User: A phenylalanine on a helix sits in the middle of the site on my target, a response regulator from Cyanobacteriota.

The target sequence is: MQQILIAEDEPRITAFVEKGLRKFGYDTTIANNGYEALQFAQTRPFDVILLDLGLPGKDGWFVLDEIRRLKQQALVIIVTARDGESDRAESMRRGASDYITKPFRFSDLLACIQVHLSHRV

The starting minibinder, 67 residues long, is: NDESLTPAQLAQYLQFGISFAEEVPGSPEALRAAKRAKELKKLVDKSAEARKEARKLIREMVEMARQ

A model of the two together, with the target as the first chain:
Amino acid sequence: MQQILIAEDEPRITAFVEKGLRKFGYDTTIANNGYEALQFAQTRPFDVILLDLGLPGKDGWFVLDEIRRLKQQALVIIVTARDGESDRAESMRRGASDYITKPFRFSDLLACIQVHLSHRV
Amino acid sequence: NDESLTPAQLAQYLQFGISFAEEVPGSPEALRAAKRAKELKKLVDKSAEARKEARKLIREMVEMARQ
Repeated sequence: MQQILIAEDEPRITAFVEKGLRKFGYDTTIANNGYEALQFAQTRPFDVILLDLGLPGKDGWFVLDEIRRLKQQALVIIVTARDGESDRAESMRRGASDYITKPFRFSDLLACIQVHLSHRV
Repeated sequence: NDESLTPAQLAQYLQFGISFAEEVPGSPEALRAAKRAKELKKLVDKSAEARKEARKLIREMVEMARQ
């Protein structure tokens, strides 16, 4: 069962995302801050990491850099309210696989995950 | 804090609940909540009573998702 880390602190978002992803056959882990996100990424492999750049604790850019430095092989998808073209380009330069702005439809998130996972096989 | 949510935040959270209910297999109760959420989403920038109801409905939809 493929493993998804959800690095997002807003329960009004994580409740729906976790339930939806589990209904579609994924295991999920929630990190409520950058420290937890890095701790999980350091200790377990993930297939996908959904990363909100607005996480408290650690700067989201720092978290992204550290995930890539750790050689974690997960696809990192940025999911954030920040919709600037420069933020999208910067996240891609730092090794993100995709960038989704809030608000988003669950089906668009799921499709993004499925497309990127299909390219890894 | 629910009471500090702006109309834009309320609309966003209502939309997450709507999307979940329509796109993830669920219950008639979830679909009924989504229908009401669509009505409230149109009103939260215009009515304090709509914002109060939206905060309540968002909590209910989150609780449904957690079960």

How do they meet?

Model: All the structures and binding effects here come from computation, not measurement. That phenylalanine is target Phe16, surrounded by the binder's own Phe16 and Phe20 from helix 1 and Met61, Val62 and Ala65 from helix 3. Binder Tyr13 hydrogen-bonds to target Glu10, while binder Ser19 and Glu23 bond to the target backbone around Phe106.

User: Is the M61L variant worth pursuing for binding?

Model: Not for binding, which is predicted to be about the same. Leucine rests on target Phe16 as methionine does, so either hydrophobic side chain seems to serve. Elsewhere, binder Val24 loses contact with target Phe24. The starting design remains the current lead.

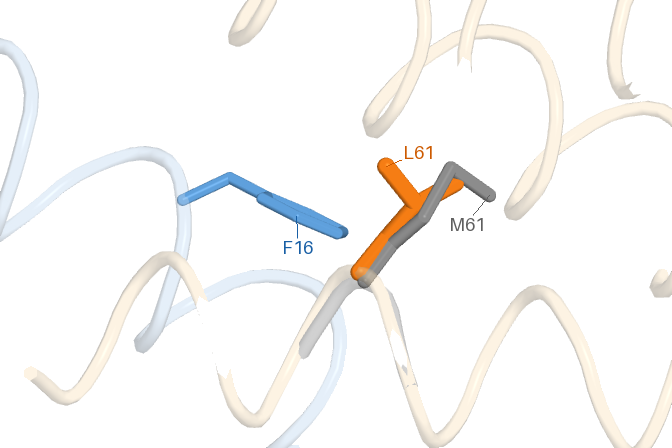
M61L beside target Phe16, with the old side chain gray, the new one orange and target residues blue. These views use one predicted model apiece and draw its polar contacts as dashes; some don't hold up in repeat predictions, and the text doesn't count them.

User: Can you tell me whether Q12M improves affinity?

Model: Yes, predicted affinity improves, making this the current lead. On binder helix 1, glutamine only grazes target Lys102 and Pro103, whereas methionine settles against both. Its flexible, nonpolar chain probably suits the proline ring and the lysine's hydrocarbon stem. The gain comes despite binder Val24 leaving target Phe24 and binder Pro25 losing a backbone hydrogen bond to target Lys23.

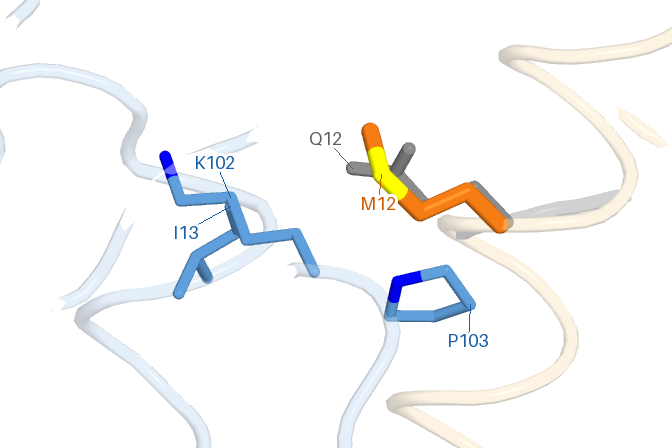
Q12M with target Ile13, Lys102 and Pro103.

User: Does D45E with L57V leave binding unchanged?

Model: Yes, essentially unchanged in the prediction. Binder position 45, in a loop, and 57, on helix 3, have no lasting target contact before or after. Neither change is kept.

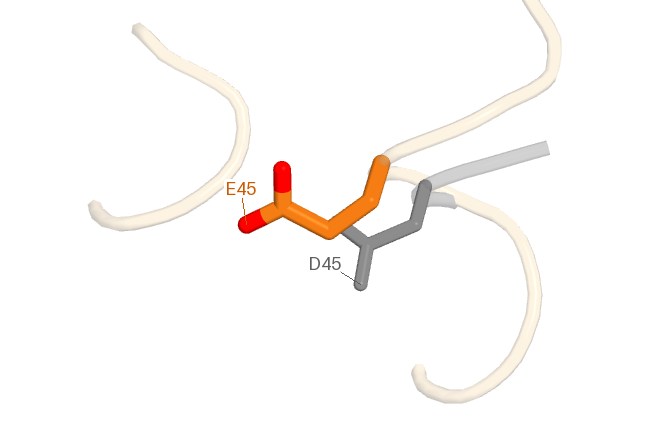
D45E, with no target residue near enough to draw.

User: Briefly: S19F plus V24E, and binding?

Model: They are predicted to impair it severely, and are dropped. The variant cannot be placed reliably, so its contacts are unknown. Phenylalanine lacks the hydroxyl that binder Ser19 offers the backbone of target Phe106, and glutamate brings charge where binder Val24 meets target Gly20, Lys23 and Phe106. Either could be responsible.

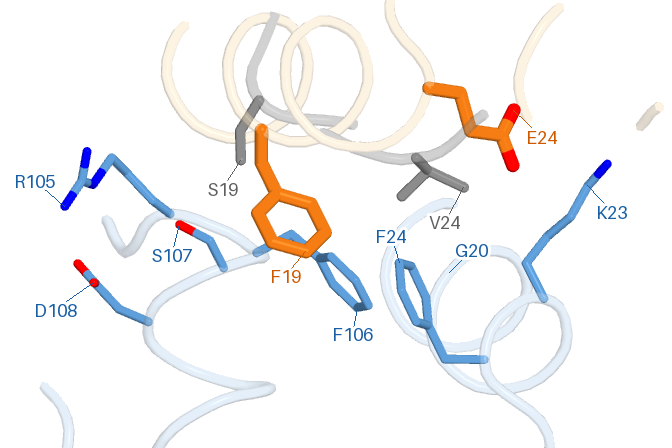
S19F and V24E laid onto the earlier design's pose, near target Gly20, Lys23 and Phe106.

User: Is a variant with N1S, F16H and M61L worth pursuing?

Model: Yes, it is predicted to bind better and becomes the current lead. Binder His16 keeps the phenylalanine's contacts with target Ile13, Phe16, Pro103 and Phe104, giving up Lys102. Binder residue 1 still skims target Arg12, and residue 61 still lies on target Phe16. These contacts don't explain the gain, and no single change can take the credit.

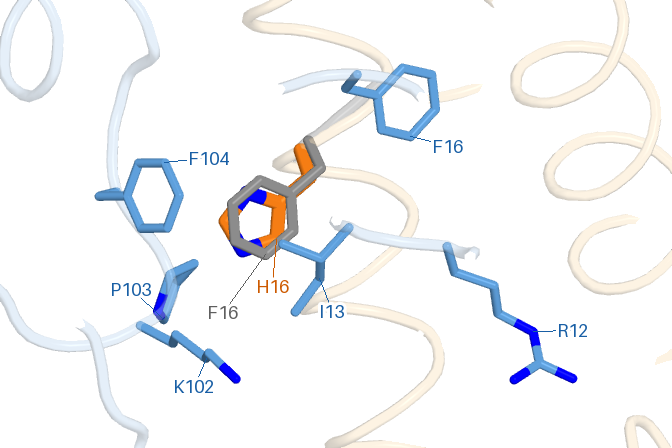
F16H among target Ile13, Phe16, Pro103 and Phe104.

User: Do H16Y and A65R improve affinity?

Model: No, computed affinity drops sharply, so the current lead stands. Tyrosine touches the same target residues as histidine, while arginine on helix 3 keeps target Ala15 but trades Phe16 for Lys19. Binder Met12 loses target Lys102, and binder Gln15 loses target Pro103. The larger side chains may crowd the interface, and arginine beside lysine may add repulsion.

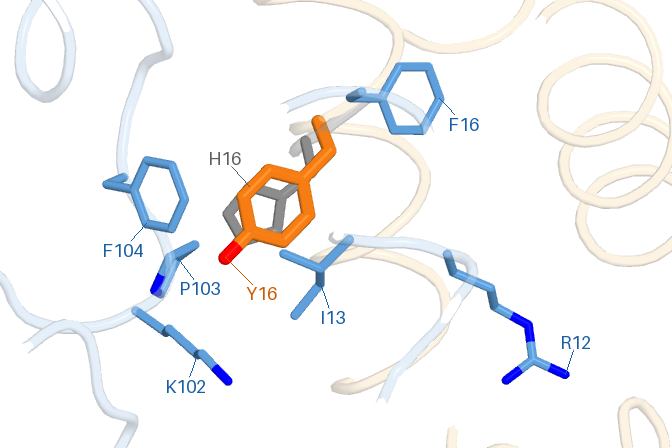
H16Y with target Ile13, Phe16, Pro103 and Phe104.

User: Does L5Y leave binding unchanged?

Model: No, predicted binding goes down, and Leu5 stays. In this binder loop, leucine lies against target Arg12. Tyrosine does too and adds a hydrogen bond to it, so the contacts don't account for the decline.

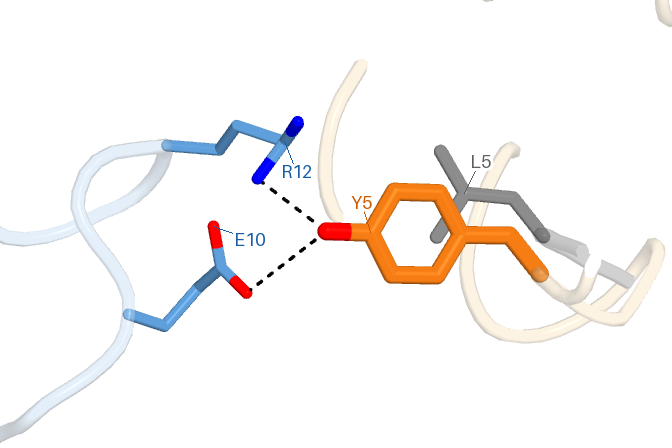
L5Y near target Glu10 and Arg12.

User: In short, what do A65H and R66F do to binding?

Model: They greatly impair it in the model and are not kept. Binder His65 loses alanine's contacts with target Ala15 and Phe16. Binder Phe66 leans on target Lys19, whereas the arginine only brushes target Pro11 and Ala15. A backbone hydrogen bond to that lysine moves from binder Gln67 to Val62, suggesting that helix 3 shifts to accommodate the rings.

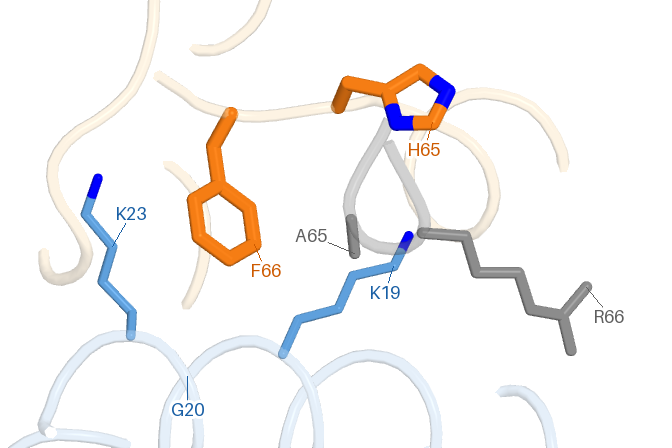
A65H and R66F near target Lys19, Gly20 and Lys23, with the old binder laid onto the new pose.

User: Is the combination of M12W, E23Q and V62Q worth pursuing?

Model: No, it is expected to bind far worse, with no dependable bound arrangement. Tryptophan adds bulk where binder Met12 meets target Lys102 and Pro103. Binder Glu23 loses its charge beside target Phe106 and Ser107, and binder Val62 turns polar against target Arg12 and Phe16. Any of these might hurt, and none is carried forward.

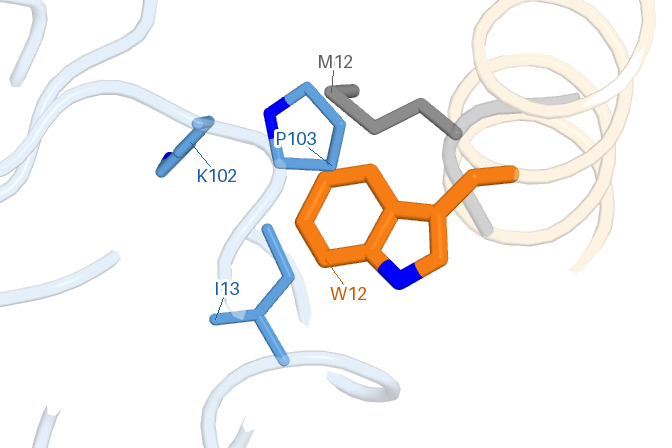
M12W with target Ile13, Lys102 and Pro103.

User: Would I58Y with A65N raise affinity?

Model: No, predicted affinity falls steeply, and the current lead stays. On helix 3, binder Ile58 normally meets target Arg12, and binder Ala65 fits against target Ala15 and Phe16. Larger, more polar replacements may not fit, though the variant's placement is too uncertain to tell.

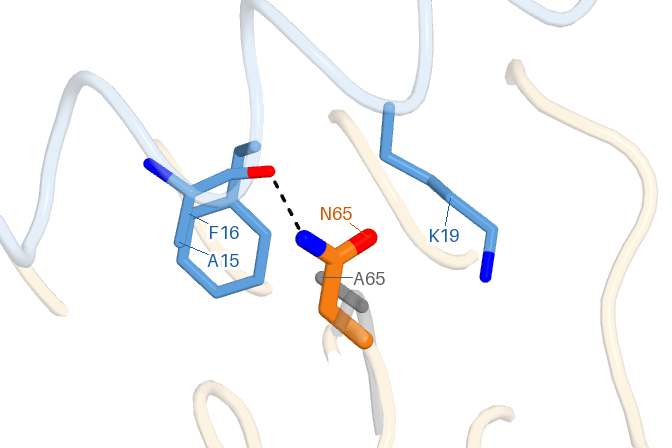
A65N beside target Ala15, Phe16 and Lys19.

User: Do M12S, E23L and P25Y leave binding as it is?

Model: No, modelled binding goes far down, so all are discarded. Binder Ser12 hardly reaches target Pro103, giving up methionine's packing. Binder Leu23 cannot make glutamate's hydrogen bonds to target Phe106 and Ser107, and merely grazes target Phe24. Binder Tyr25, like proline, only skims target Lys23, and binder Gln67 loses its backbone bond to target Lys19. The losses at 12 and 23 are plausible causes.

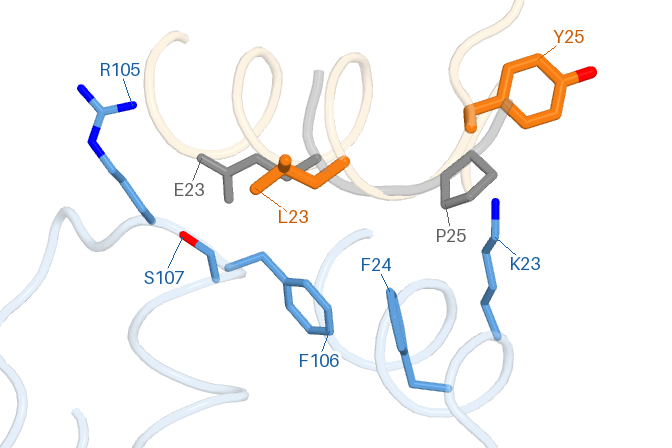
E23L and P25Y with target Lys23, Phe24, Phe106 and Ser107.

User: Briefly: S4G plus P25D, and binding?

Model: They improve it in the prediction, and this becomes the current lead. Binder loop position 4 has no stable target contact either way, and position 25 still only brushes target Lys23. Nearby, binder Glu23 gains packing against target Ser107, while binder Val24 gains target Lys19 and swaps packing against target Lys23 for a backbone hydrogen bond. Binder Asp2 loses its salt bridge to target Arg12. Removing proline may let the end of helix 1 settle, but neither change is tested alone.

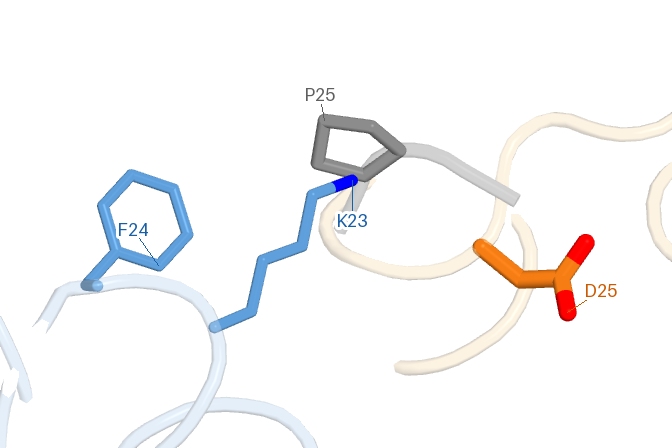
P25D near target Lys23 and Phe24.

User: Is H16F with G17A worth pursuing?

Model: Not for binding; the prediction is about level, so the current lead holds. Phenylalanine regains target Lys102, and alanine rests on target Phe16, which glycine scarcely reaches. The extra contact brings no evident benefit, and either ring seems acceptable at binder position 16.

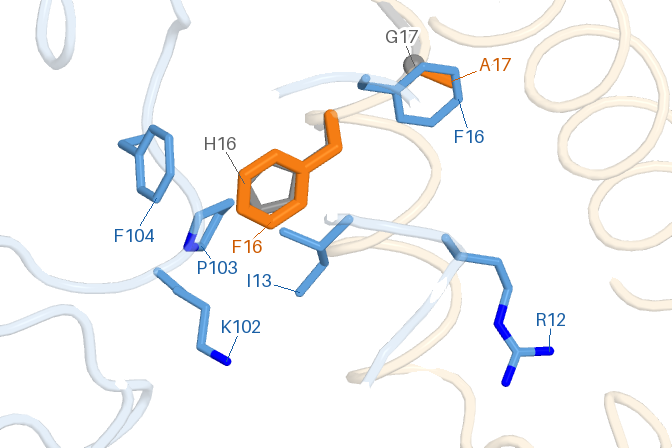
H16F and G17A with target Ile13, Phe16, Lys102 and Phe104.

User: Does affinity improve with F20P and Q67R?

Model: No, computed affinity drops greatly, no trustworthy pose emerges, and both changes are set aside. Binder Phe20 covers target Phe16 and Lys19, while the terminal Gln67 hardly touches that lysine. Proline is the likelier cause, since it removes the aromatic ring and can disrupt helix 1.

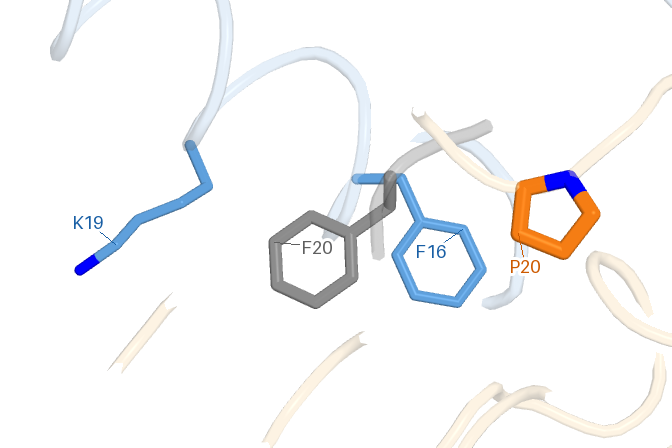
F20P laid onto the earlier design's pose, beside target Phe16 and Lys19.

User: Is binding unchanged by S1Y and E23S?

Model: No, it is predicted to go down, and neither is kept. Binder Glu23 forms a salt bridge with target Arg105 and hydrogen-bonds to target Ser107 and the backbone of Phe106 and Ser107. Serine, probably too short for those bonds, only rests against Phe106. Binder residue 1 also loses its faint contact with target Arg12.

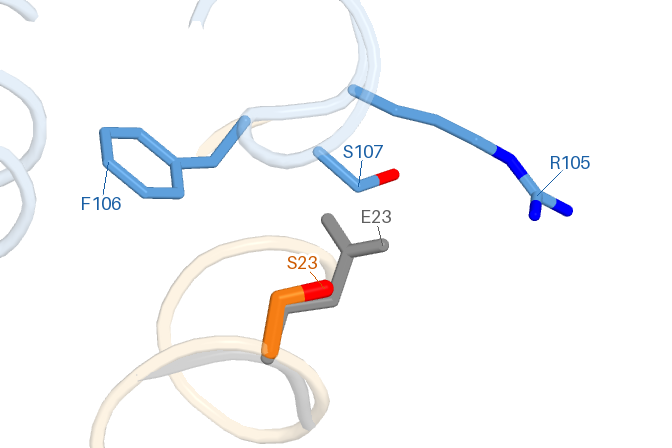
E23S with target Arg105, Phe106 and Ser107.

User: D2E and binding?

Model: No appreciable predicted effect. Either acid in this binder loop only grazes target Arg12, so the longer chain does not restore the salt bridge. Asp2 stays.

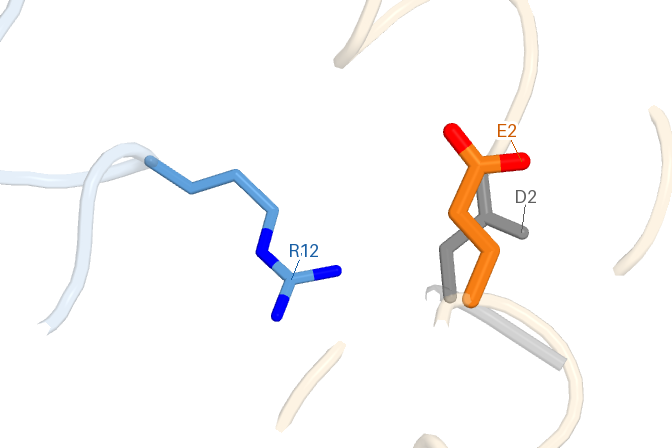
D2E near target Arg12.

User: Is V24E with V62L worth pursuing?

Model: No, it is predicted to bind worse than the current lead, which stays. Binder Glu24 adds a hydrogen bond to the backbone of target Gly20, but both it and binder Phe20 lose target Lys19. Binder Leu62 keeps target Phe16 and adds Arg12, which regains its salt bridge with binder Asp2. The cost of partly burying a charge beside target Phe106 may outweigh these additions.

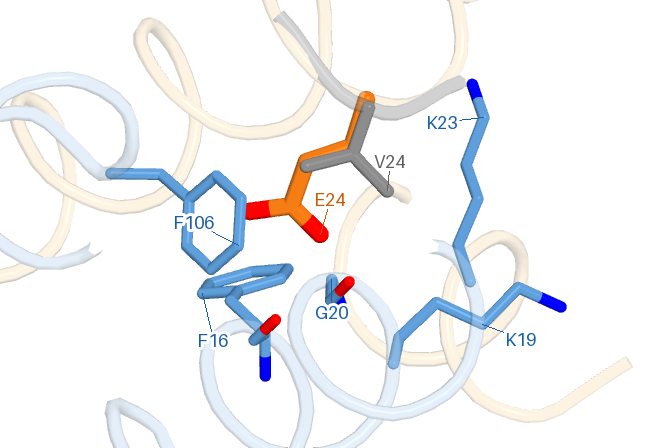
V24E among target Lys19, Gly20, Lys23 and Phe106.

User: Can you say whether L5W, Y13D and V24W improve affinity?

Model: No, predicted affinity drops a long way, and they are not adopted. Binder Trp5 still lies on target Arg12. Binder Asp13 forms a salt bridge with that arginine but loses tyrosine's hydrogen bond to target Glu10 and its packing against Glu10 and Ile13. Binder Trp24 gains target Lys23 and Phe24 but leaves Phe106. Elsewhere, binder His16 and Arg66 gain contacts, while binder Glu23 loses packing against target Arg105 and Ser107. The missing tyrosine and the bulk at 24 may both matter.

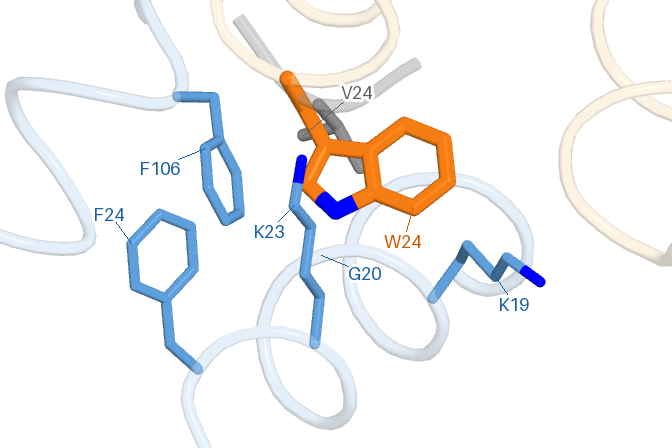
V24W with target Lys19, Gly20, Lys23, Phe24 and Phe106.

User: Which design is best overall, and what does this target want?

Model: The best carries N1S, S4G, Q12M, F16H, P25D and M61L. It is predicted to bind far better than the start, with a confidently modelled interface.

Its sequence is: SDEGLTPAQLAMYLQHGISFAEEVDGSPEALRAAKRAKELKKLVDKSAEARKEARKLIRELVEMARQ

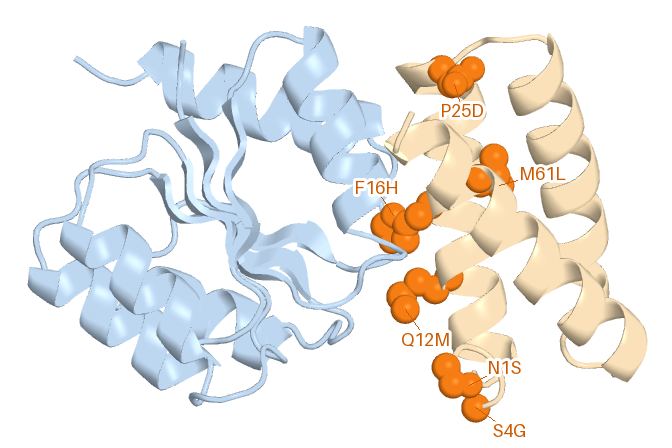
The whole final complex, with the target pale blue, the binder pale orange and side chains that differ from the start as orange spheres.

The predictions favor a largely nonpolar cradle for target Phe16, built from binder histidine or phenylalanine at 16, Phe20, leucine or methionine at 61, Val62 and a small Ala65. They favor methionine at binder position 12 against target Lys102 and Pro103, the only gain traced to a single change. Binder Leu5, Tyr13 and Ile58 flank target Arg12, with the tyrosine also bonding to target Glu10. Around target Arg105, Phe106 and Ser107, the favored binder side chains are a hydroxyl at 19, glutamate at 23 and a compact hydrophobe at 24.

The predictions argue against enlarging binder Leu5 or Ala65, replacing Glu23, putting charge or bulk at 24, and placing proline at 20, though most of that evidence comes from combined changes. An added hydrogen bond or salt bridge is not in itself a sign of better predicted binding.